# Design review of a minibinder against a DUF6894 domain-containing protein

The target is a DUF6894 domain-containing protein from Methylobacteriaceae.

Target sequence: MPLYFFDLHDGTNFVKDEEGFDLEGPDAVRERLARIMTKVMRGVTPSADRQDFFAIARDEQGRVLFRAHLSLDMEAVESA

Starting binder sequence: SRRRREEDELFEEFKEIARNLRRDGDRAAARRLKELHERYPDSADRAMQRLVDRYPDDDDVRTLFYLYIIFV

Here is the predicted structure of the unmutated complex.
């Protein structure tokens, strides 16, 4: 079963996956990447109005199959 | 309760892993996280979330959380 690797960063903190995961193909890779992104966003308490996460899924040759970006922008809506 | 005590102990252990992250490296930290989660899956999830909530701006805690999400 092919190995795929998932890297994640938020502009300041970075994790490079050097272990890899046995996955059956691009659909499984895409699903895992999406799950990583949503779990990170769910778990992090925003300290600012903008929160960004970036991740990639790579194969054994280092080829990037998917990139993901998830952001949350919040703004107060005021009535004068 | 037994589960609250497990969670408290795991919280302190996760905090220690984060403090030593630069010394021990990501691979060793991820291995330890997997071991603890395998043994105490519910308490580990709660302890990790509590750590992230307590120290939202700590870079080592943030990196440990990312390791947990990717590898656990």
């Amino acid at each position: 079963m092919p190995l795929y690797f998932f890297d994640l960063h938020d502009g300041t903190n970075f994790v490079k996956d050097e272990e890899g995961f046995d996955l059956e193909g691009p659909d499984a890779v895409r699903e895992r990447l999406a799950r990583i992104m949503t779990k990170v966003m769910r778990g992090v308490t925003p300290s600012a109005d903008r929160q960004d996460f970036f991740a990639i899924a790579r194969d054994e040759q280092g080829r990037v199959l998917f990139r993901a970006h998830l952001s949350l922008d919040m703004e107060a809506v005021e009535s004068a | 309760s037994r589960r609250r005590r497990e969670e408290d102990e795991l919280f302190e252990e996760f905090k220690e892993i984060a403090r030593n992250l630069r010394r021990d490296g990501d691979r060793a930290a991820a291995r330890r996280l997997k071991e603890l989660h395998e043994r105490y899956p519910d308490s580990a999830d709660r302890a990790m979330q509590r750590l992230v909530d307590r120290y939202p701006d700590d870079d080592d805690v943030r990196t440990l959380f990312y390791l947990y999400i990717i590898f656990v």

All structures and all effects of mutations described here are computed predictions, not measurements.

(1) With p.Asp59Leu and p.Ile69Met applied to the starting binder, binding is predicted to be reduced. Both lie in helix 4. Leu59 replaces packing against target Asn13 with a backbone hydrogen bond, while Met69 keeps target Lys39 and Val40 but loses Ile36. The salt bridge to target Glu19 passes from binder Lys34 to Arg27. The lost hydrophobic contact may matter, but the effects of the two mutations cannot be separated.

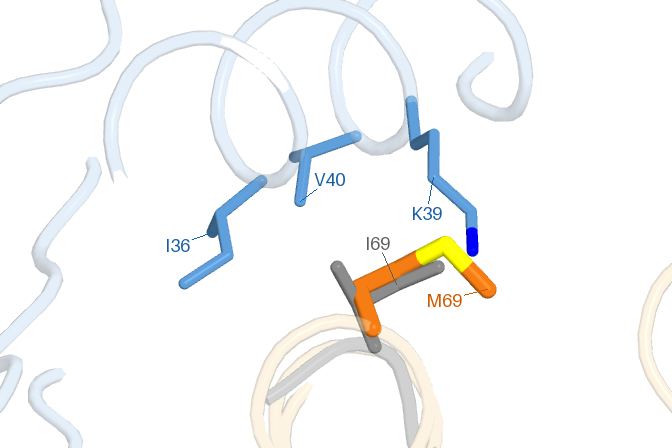
The p.Ile69Met site with target Ile36, Lys39 and Val40; the old side chain is gray, the new one orange and target residues blue. Only one of the repeated predictions is pictured each time, with dashes for its possible hydrogen bonds; the text goes by what most predictions agree on, which may be fewer bonds.

(2) What p.Phe65Tyr produces is weaker predicted binding. This helix 4 ring rests against target Gly43 and Val44 in either form, so the contacts do not explain the loss. The added hydroxyl may be costly to hold beside a largely nonpolar surface.

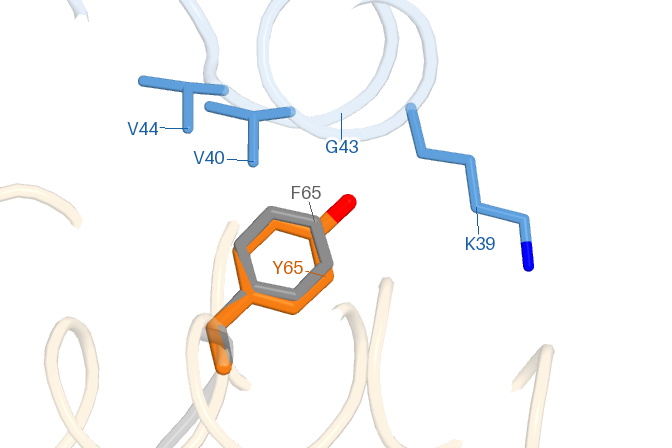
The p.Phe65Tyr site with target Lys39, Val40, Gly43 and Val44.

(3) Modelling p.Phe65Val suggests much poorer binding. Valine loses target Gly43 and only grazes Val44. Because glycine has no side chain, it leaves a shallow surface that a broad ring can cover, and valine is probably too short to do so.

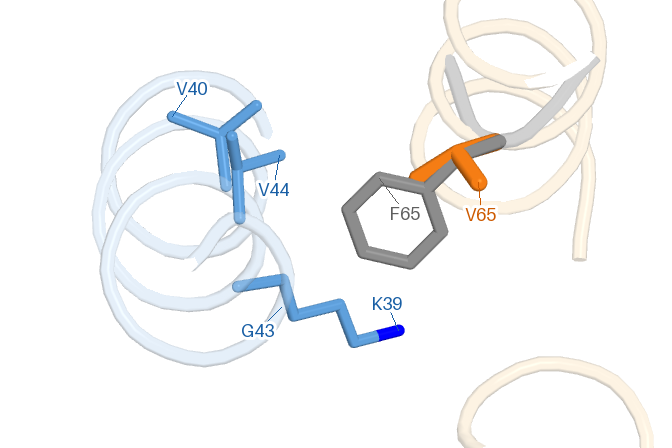
The p.Phe65Val site with target Lys39, Val40, Gly43 and Val44.

(4) Within a binder loop, p.Asp57Asn leaves predicted affinity about the same. Asp57 only brushes target Ser47 and asparagine finds no lasting partner, so the charge seems to matter little here. The starting sequence remains the best design so far.

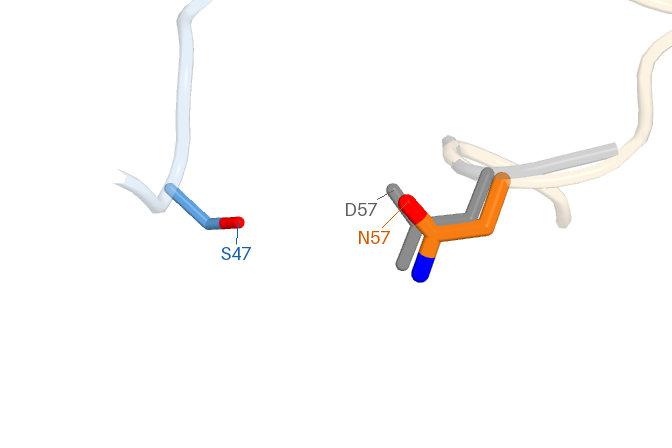
The p.Asp57Asn site with target Ser47.

(5) The thing to know about p.Asp53Lys is that it weakens the modelled interaction. In helix 3, Asp53 lightly touches target Gly43 and Thr45, whereas lysine makes no stable contact. Binder Gln49, a turn away, also loses its hydrogen bond to the target Gly43 backbone, so the charge reversal may act through this neighbour.

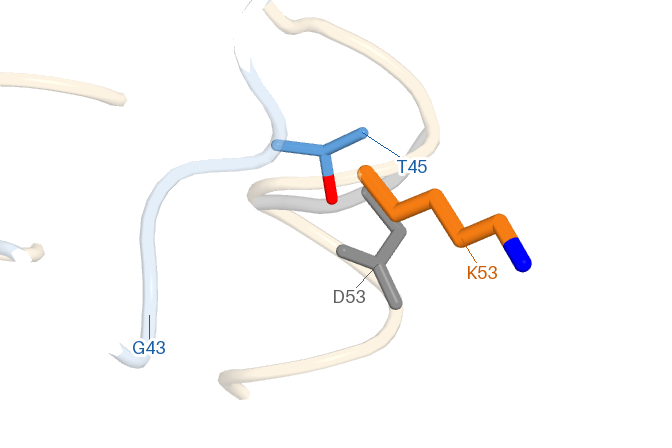
The p.Asp53Lys site with target Gly43 and Thr45.

(6) With p.Ile70Pro applied, binding is expected to be reduced. Ile70 in helix 4 nestles among target Leu8, Val15, Phe21 and Ile36. Proline keeps the backbone hydrogen bond to target Arg32 but gives up Leu8 and Val15, and binder Asp59 and Arg62 leave target Asn13. Proline probably fills this hydrophobic patch less well and may also distort the helix end.

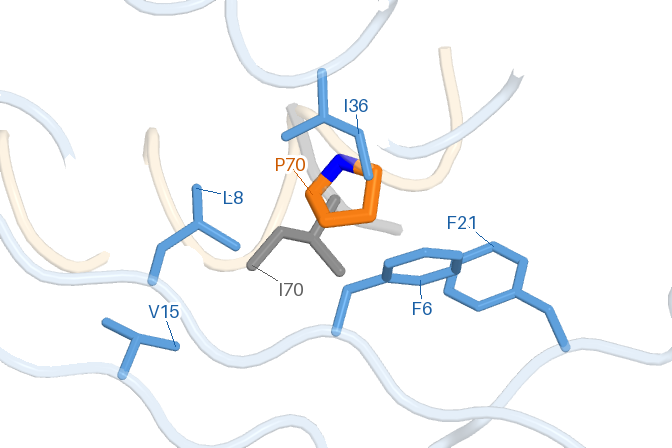
The p.Ile70Pro site with target Leu8, Val15, Phe21 and Ile36.

(7) What p.Tyr66Asp produces is far weaker predicted binding. Tyr66 in helix 4 spans target Leu8, Asn13, Val15, Val40 and Phe53 and hydrogen bonds to Asp10. Aspartate reaches only Leu8 and Asp10, placing one negative charge beside another. Repulsion and lost hydrophobic cover probably both contribute.

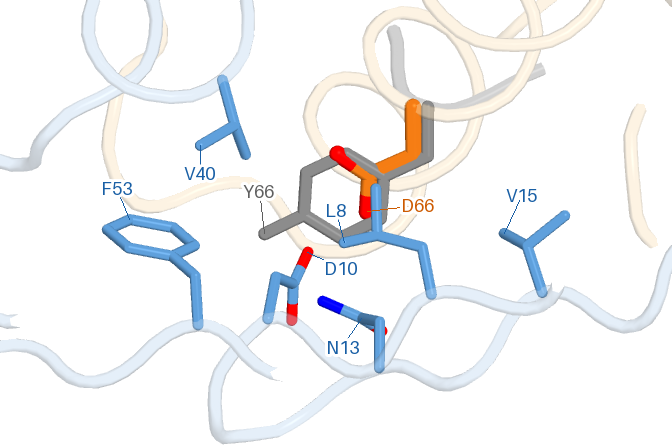
The p.Tyr66Asp site with target Leu8, Asp10, Val15, Val40 and Phe53.

(8) Modelling p.Ile70Gln with p.Phe71His suggests much poorer binding. At the end of helix 4, Gln70 gains hydrogen bonds to the target backbone at Phe6 and Val15, and His71 gains one to target Asp17. However, both positions lose target Phe21, and position 70 also loses Ile36. The new polar bonds apparently cannot repay the lost nonpolar packing, though neither mutation is tested alone.

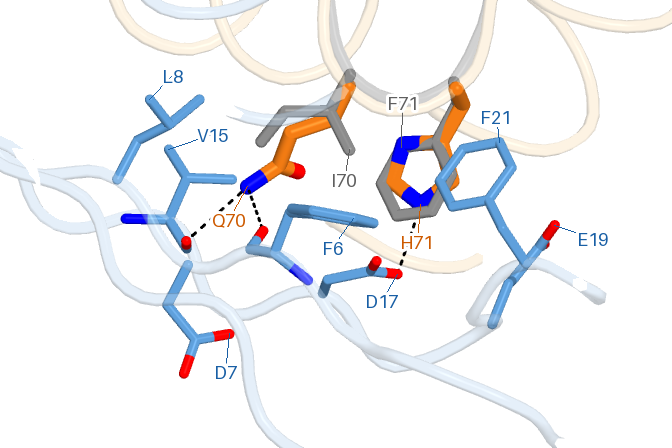
The p.Ile70Gln and p.Phe71His sites with target Phe6, Val15, Asp17 and Phe21.

(9) Within the binder, p.Asp59Asn with p.Phe65Tyr decreases predicted affinity. Asn59 sits against target Asn13 as aspartate does. Tyr65 now hydrogen bonds to the target Lys39 backbone and keeps Gly43, but loses Val44. Since p.Phe65Tyr is unfavorable alone, it may account for the result.

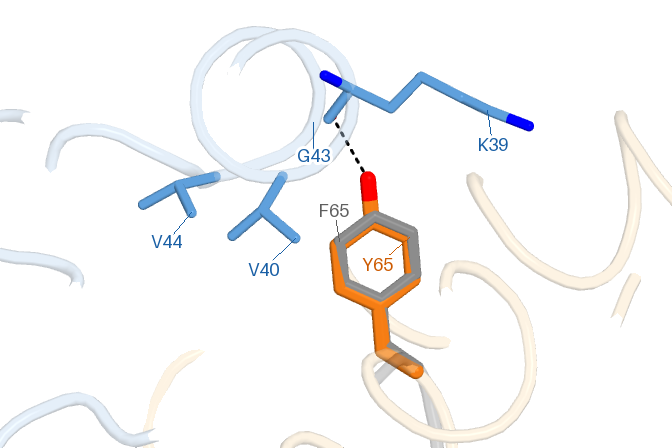
The p.Phe65Tyr site with target Lys39, Val40, Gly43 and Val44.

(10) The thing to know about p.Phe65Glu with p.Ile70Val is that the pair greatly weakens the modelled interaction. Glu65 merely skims target Gly43, and Val70 retains only target Leu8 from its hydrophobic patch. Binder Arg62 also loses its salt bridge to target Asp10. Stripping nonpolar surface from both positions at once plausibly loosens helix 4.

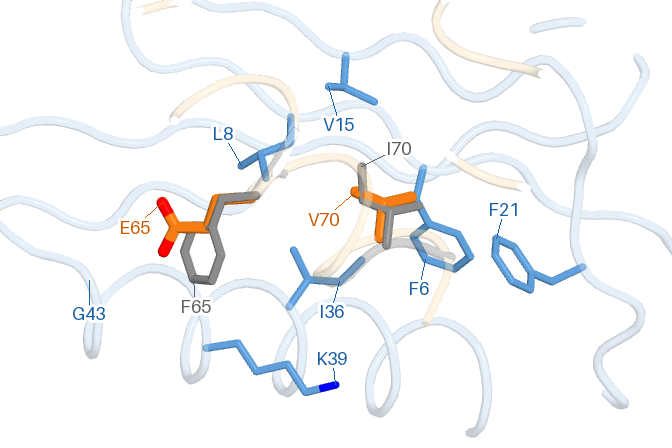
The p.Phe65Glu and p.Ile70Val sites with target Leu8, Val15, Phe21, Ile36 and Gly43.

(11) With p.Tyr66Met and p.Leu67Thr applied, binding is predicted to be enhanced. Met66 gives up target Val40 and the hydrogen bond to Asp10, but still lies against Leu8, Asp10, Asn13, Val15 and Phe53 and adds His9. Its flexible chain may follow this strand and loop surface better than a rigid ring. Thr67 only grazes target Val15, which leucine contacts fully. Elsewhere, binder Gln49 and Phe65 engage target Arg42, and binder Pro56 meets target Thr45. This variant cannot divide the credit, and both mutations enter the best design so far.

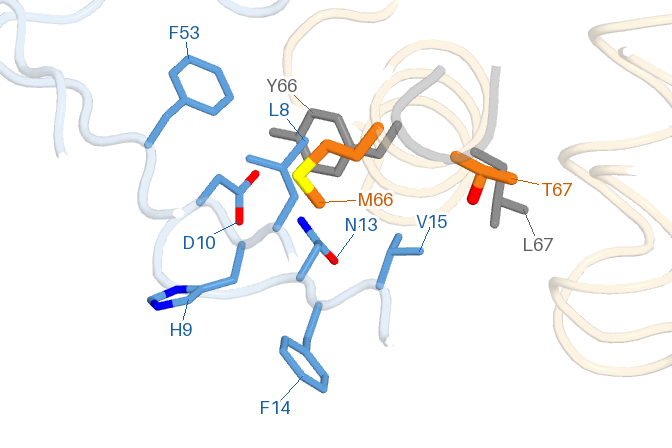
The p.Tyr66Met and p.Leu67Thr sites with target Leu8, His9, Asp10, Val15 and Phe53.

(12) What p.Asp26Lys and p.Phe71Tyr produce is essentially unaltered predicted binding. Position 26 in helix 2 stays at the fringe, near target Val15, with either charge. Tyr71 keeps the ring's contacts with target Asp17 and Phe21, adds Glu19 and hydrogen bonds to Asp17. That bond may simply replace one to water. Neither mutation is kept.

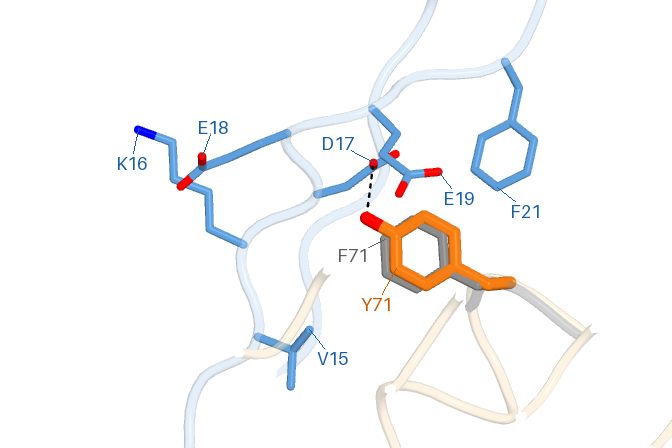
The p.Phe71Tyr site with target Asp17, Glu19 and Phe21.

(13) Modelling p.Phe65Ile suggests poorer binding. In the best design so far, Phe65 covers target Val40, Arg42 and Gly43, while isoleucine only just reaches Val44. A new salt bridge from binder Arg27 to target Glu18 does not make up the difference. As with valine, hydrophobicity without the ring's shape seems insufficient.

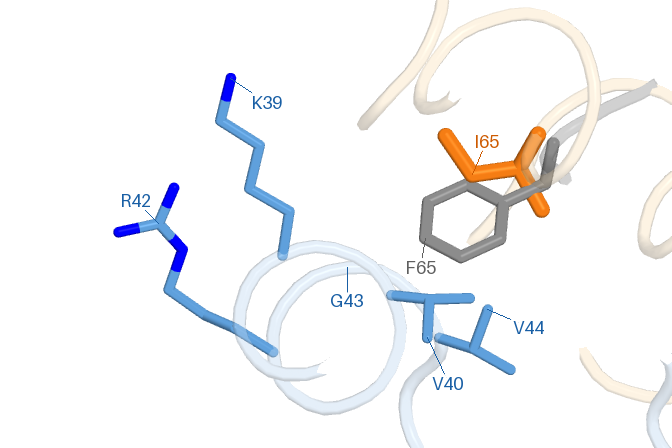
The p.Phe65Ile site with target Val40, Arg42, Gly43 and Val44.

(14) Within the binder, p.Asp59Leu decreases computed affinity. Asp59 here both rests on target Asn13 and hydrogen bonds to it, whereas leucine makes only glancing contact with target Thr12 and Asn13. This polar loop probably prefers a side chain that can bond to its amide.

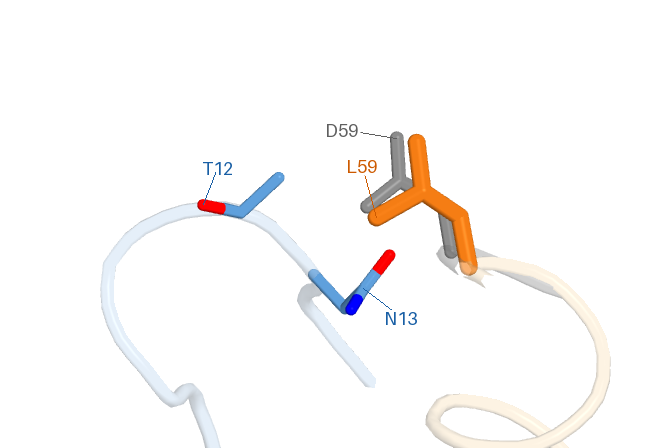
The p.Asp59Leu site with target Thr12 and Asn13.

(15) The thing to know about p.Phe65Ser with p.Ile70Leu is that the pair weakens the predicted interaction. Ser65 has no lasting contact with the target. Leu70 keeps target Leu8 and Val15, trades Phe21 for Phe6 and Ile36, and loses the backbone hydrogen bond to Arg32. Earlier variants make the missing ring a likely cause, but leucine's own effect is unknown.

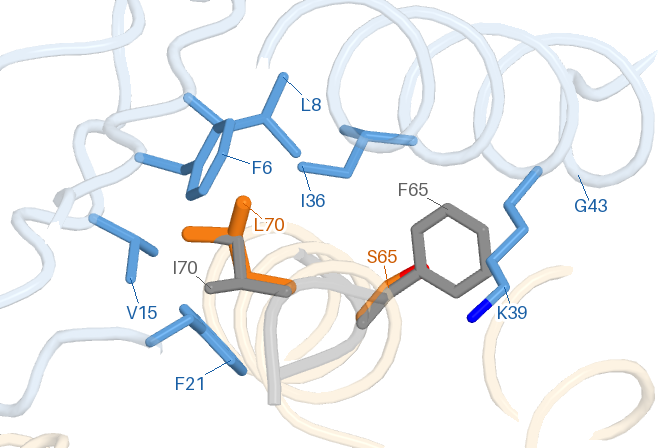
The p.Phe65Ser and p.Ile70Leu sites with target Phe6, Leu8, Val15, Ile36 and Gly43.

(16) With p.Val72Ile applied, binding is expected to be enhanced. Neither side chain at the binder's C terminus holds a contact with the target, so direct contacts do not explain the gain. Elsewhere, binder Asp57 gains a hydrogen bond to target Ser47, binder Gln49 returns from the backbone of target Arg42 to that of Gly43, and binder Phe65 exchanges target Arg42 for Val44. The binder may be seated a little differently. The mutation joins the best design so far.

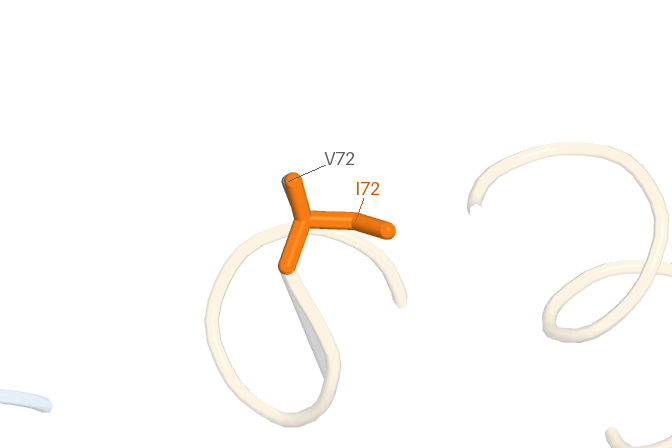
The p.Val72Ile site, with no target residue near enough to be drawn.

(17) What p.Lys34Glu and p.Met66Ile produce is weaker modelled binding. Reversing the charge at position 34 in helix 2 removes its salt bridge to target Glu19. The shorter, branched Ile66 keeps target Leu8, Asp10, Asn13 and Val15 but misses His9 and Phe53. Either loss could be responsible.

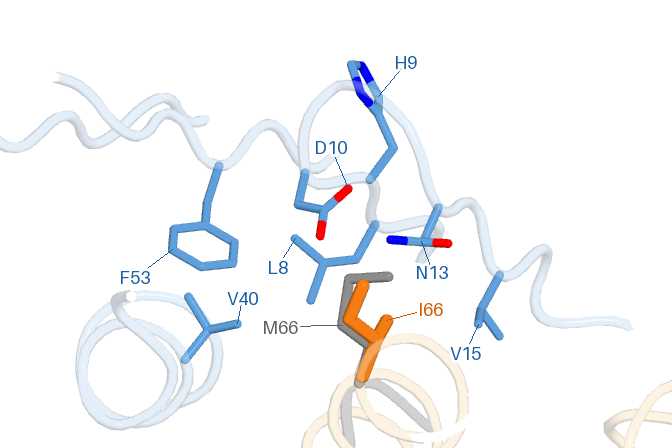
The p.Met66Ile site with target Leu8, His9, Asp10, Val15 and Phe53.

(18) Modelling p.Phe65His suggests much poorer binding. Histidine stays on target Gly43 but loses Val40 and Val44. Binder Gln49 and Asp57 lose their hydrogen bonds to the target, and binder Met66 leaves target Phe53. A smaller, more polar ring appears to be a poor match for the valines.

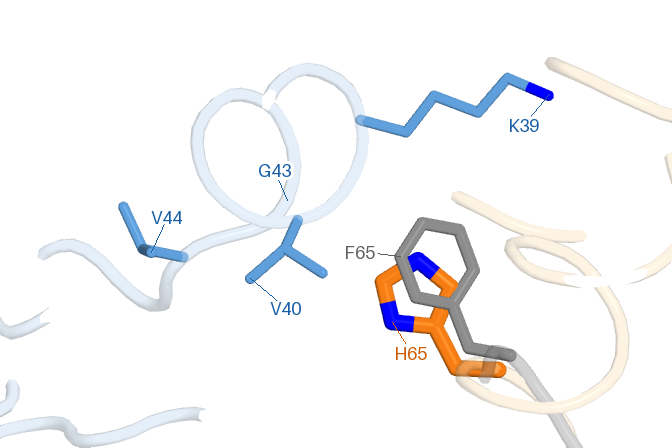
The p.Phe65His site with target Lys39, Val40, Gly43 and Val44.

(19) Within the binder, p.Met66Tyr decreases predicted affinity. The restored tyrosine regains target Val40 and the hydrogen bond to Asp10 but loses His9, while binder Ile70 trades target Leu8 for Ile36. Because binder Thr67 and Ile72 stay in place, this variant isolates a preference for methionine in this background, perhaps because it lets helix 4 settle better on the target strand.

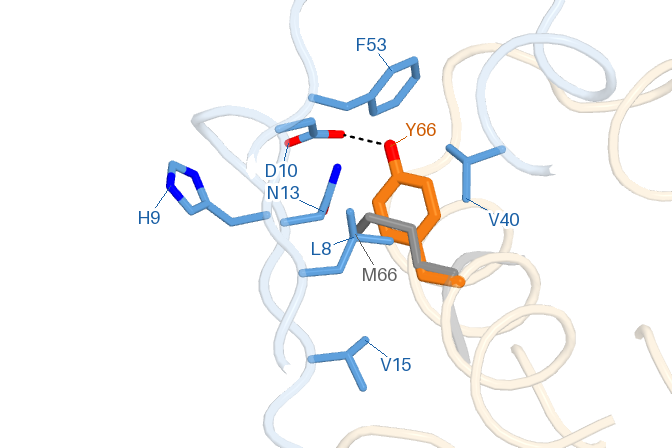
The p.Met66Tyr site with target Leu8, His9, Asp10, Val40 and Phe53.

The best design overall is variant 16, which carries p.Tyr66Met, p.Leu67Thr and p.Val72Ile. It is predicted to bind better than the starting binder, and its interface is modelled with confidence.

Final binder sequence: SRRRREEDELFEEFKEIARNLRRDGDRAAARRLKELHERYPDSADRAMQRLVDRYPDDDDVRTLFMTYIIFI

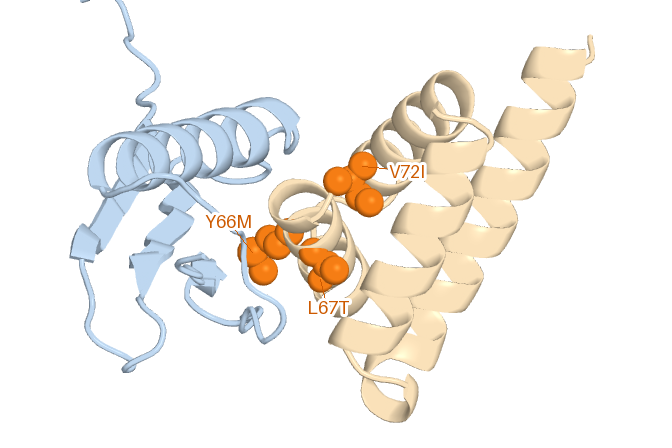
The whole final complex, with the target pale blue, the binder pale orange and side chains that differ from the start as orange spheres.

The predictions favor a binder whose helix 4 presents a hydrophobic face. Position 65 calls for phenylalanine over target Val40, Gly43 and Val44, since every variant that replaces it fares worse. Position 66 favors long, flexible methionine against target Leu8, His9 and Phe53. Isoleucine is the best supported choice at position 69, against the target helix, and at position 70, against target Leu8, Val15 and Phe21, although most alternatives there come paired with another mutation. Position 71 suits phenylalanine, and apparently tyrosine, beside target Phe21. Position 72 favors isoleucine over valine for reasons that remain unclear.

Around this core, the favored design pairs binder Asp59 with target Asn13, binder Arg62 with target Asp10, binder Lys34 with target Glu19, and binder Gln49 with the target Gly43 backbone. The predictions argue against aspartate at binder position 66, lysine at 53, leucine at 59 and proline at 70, and against trading the core's hydrophobic packing for extra hydrogen bonds.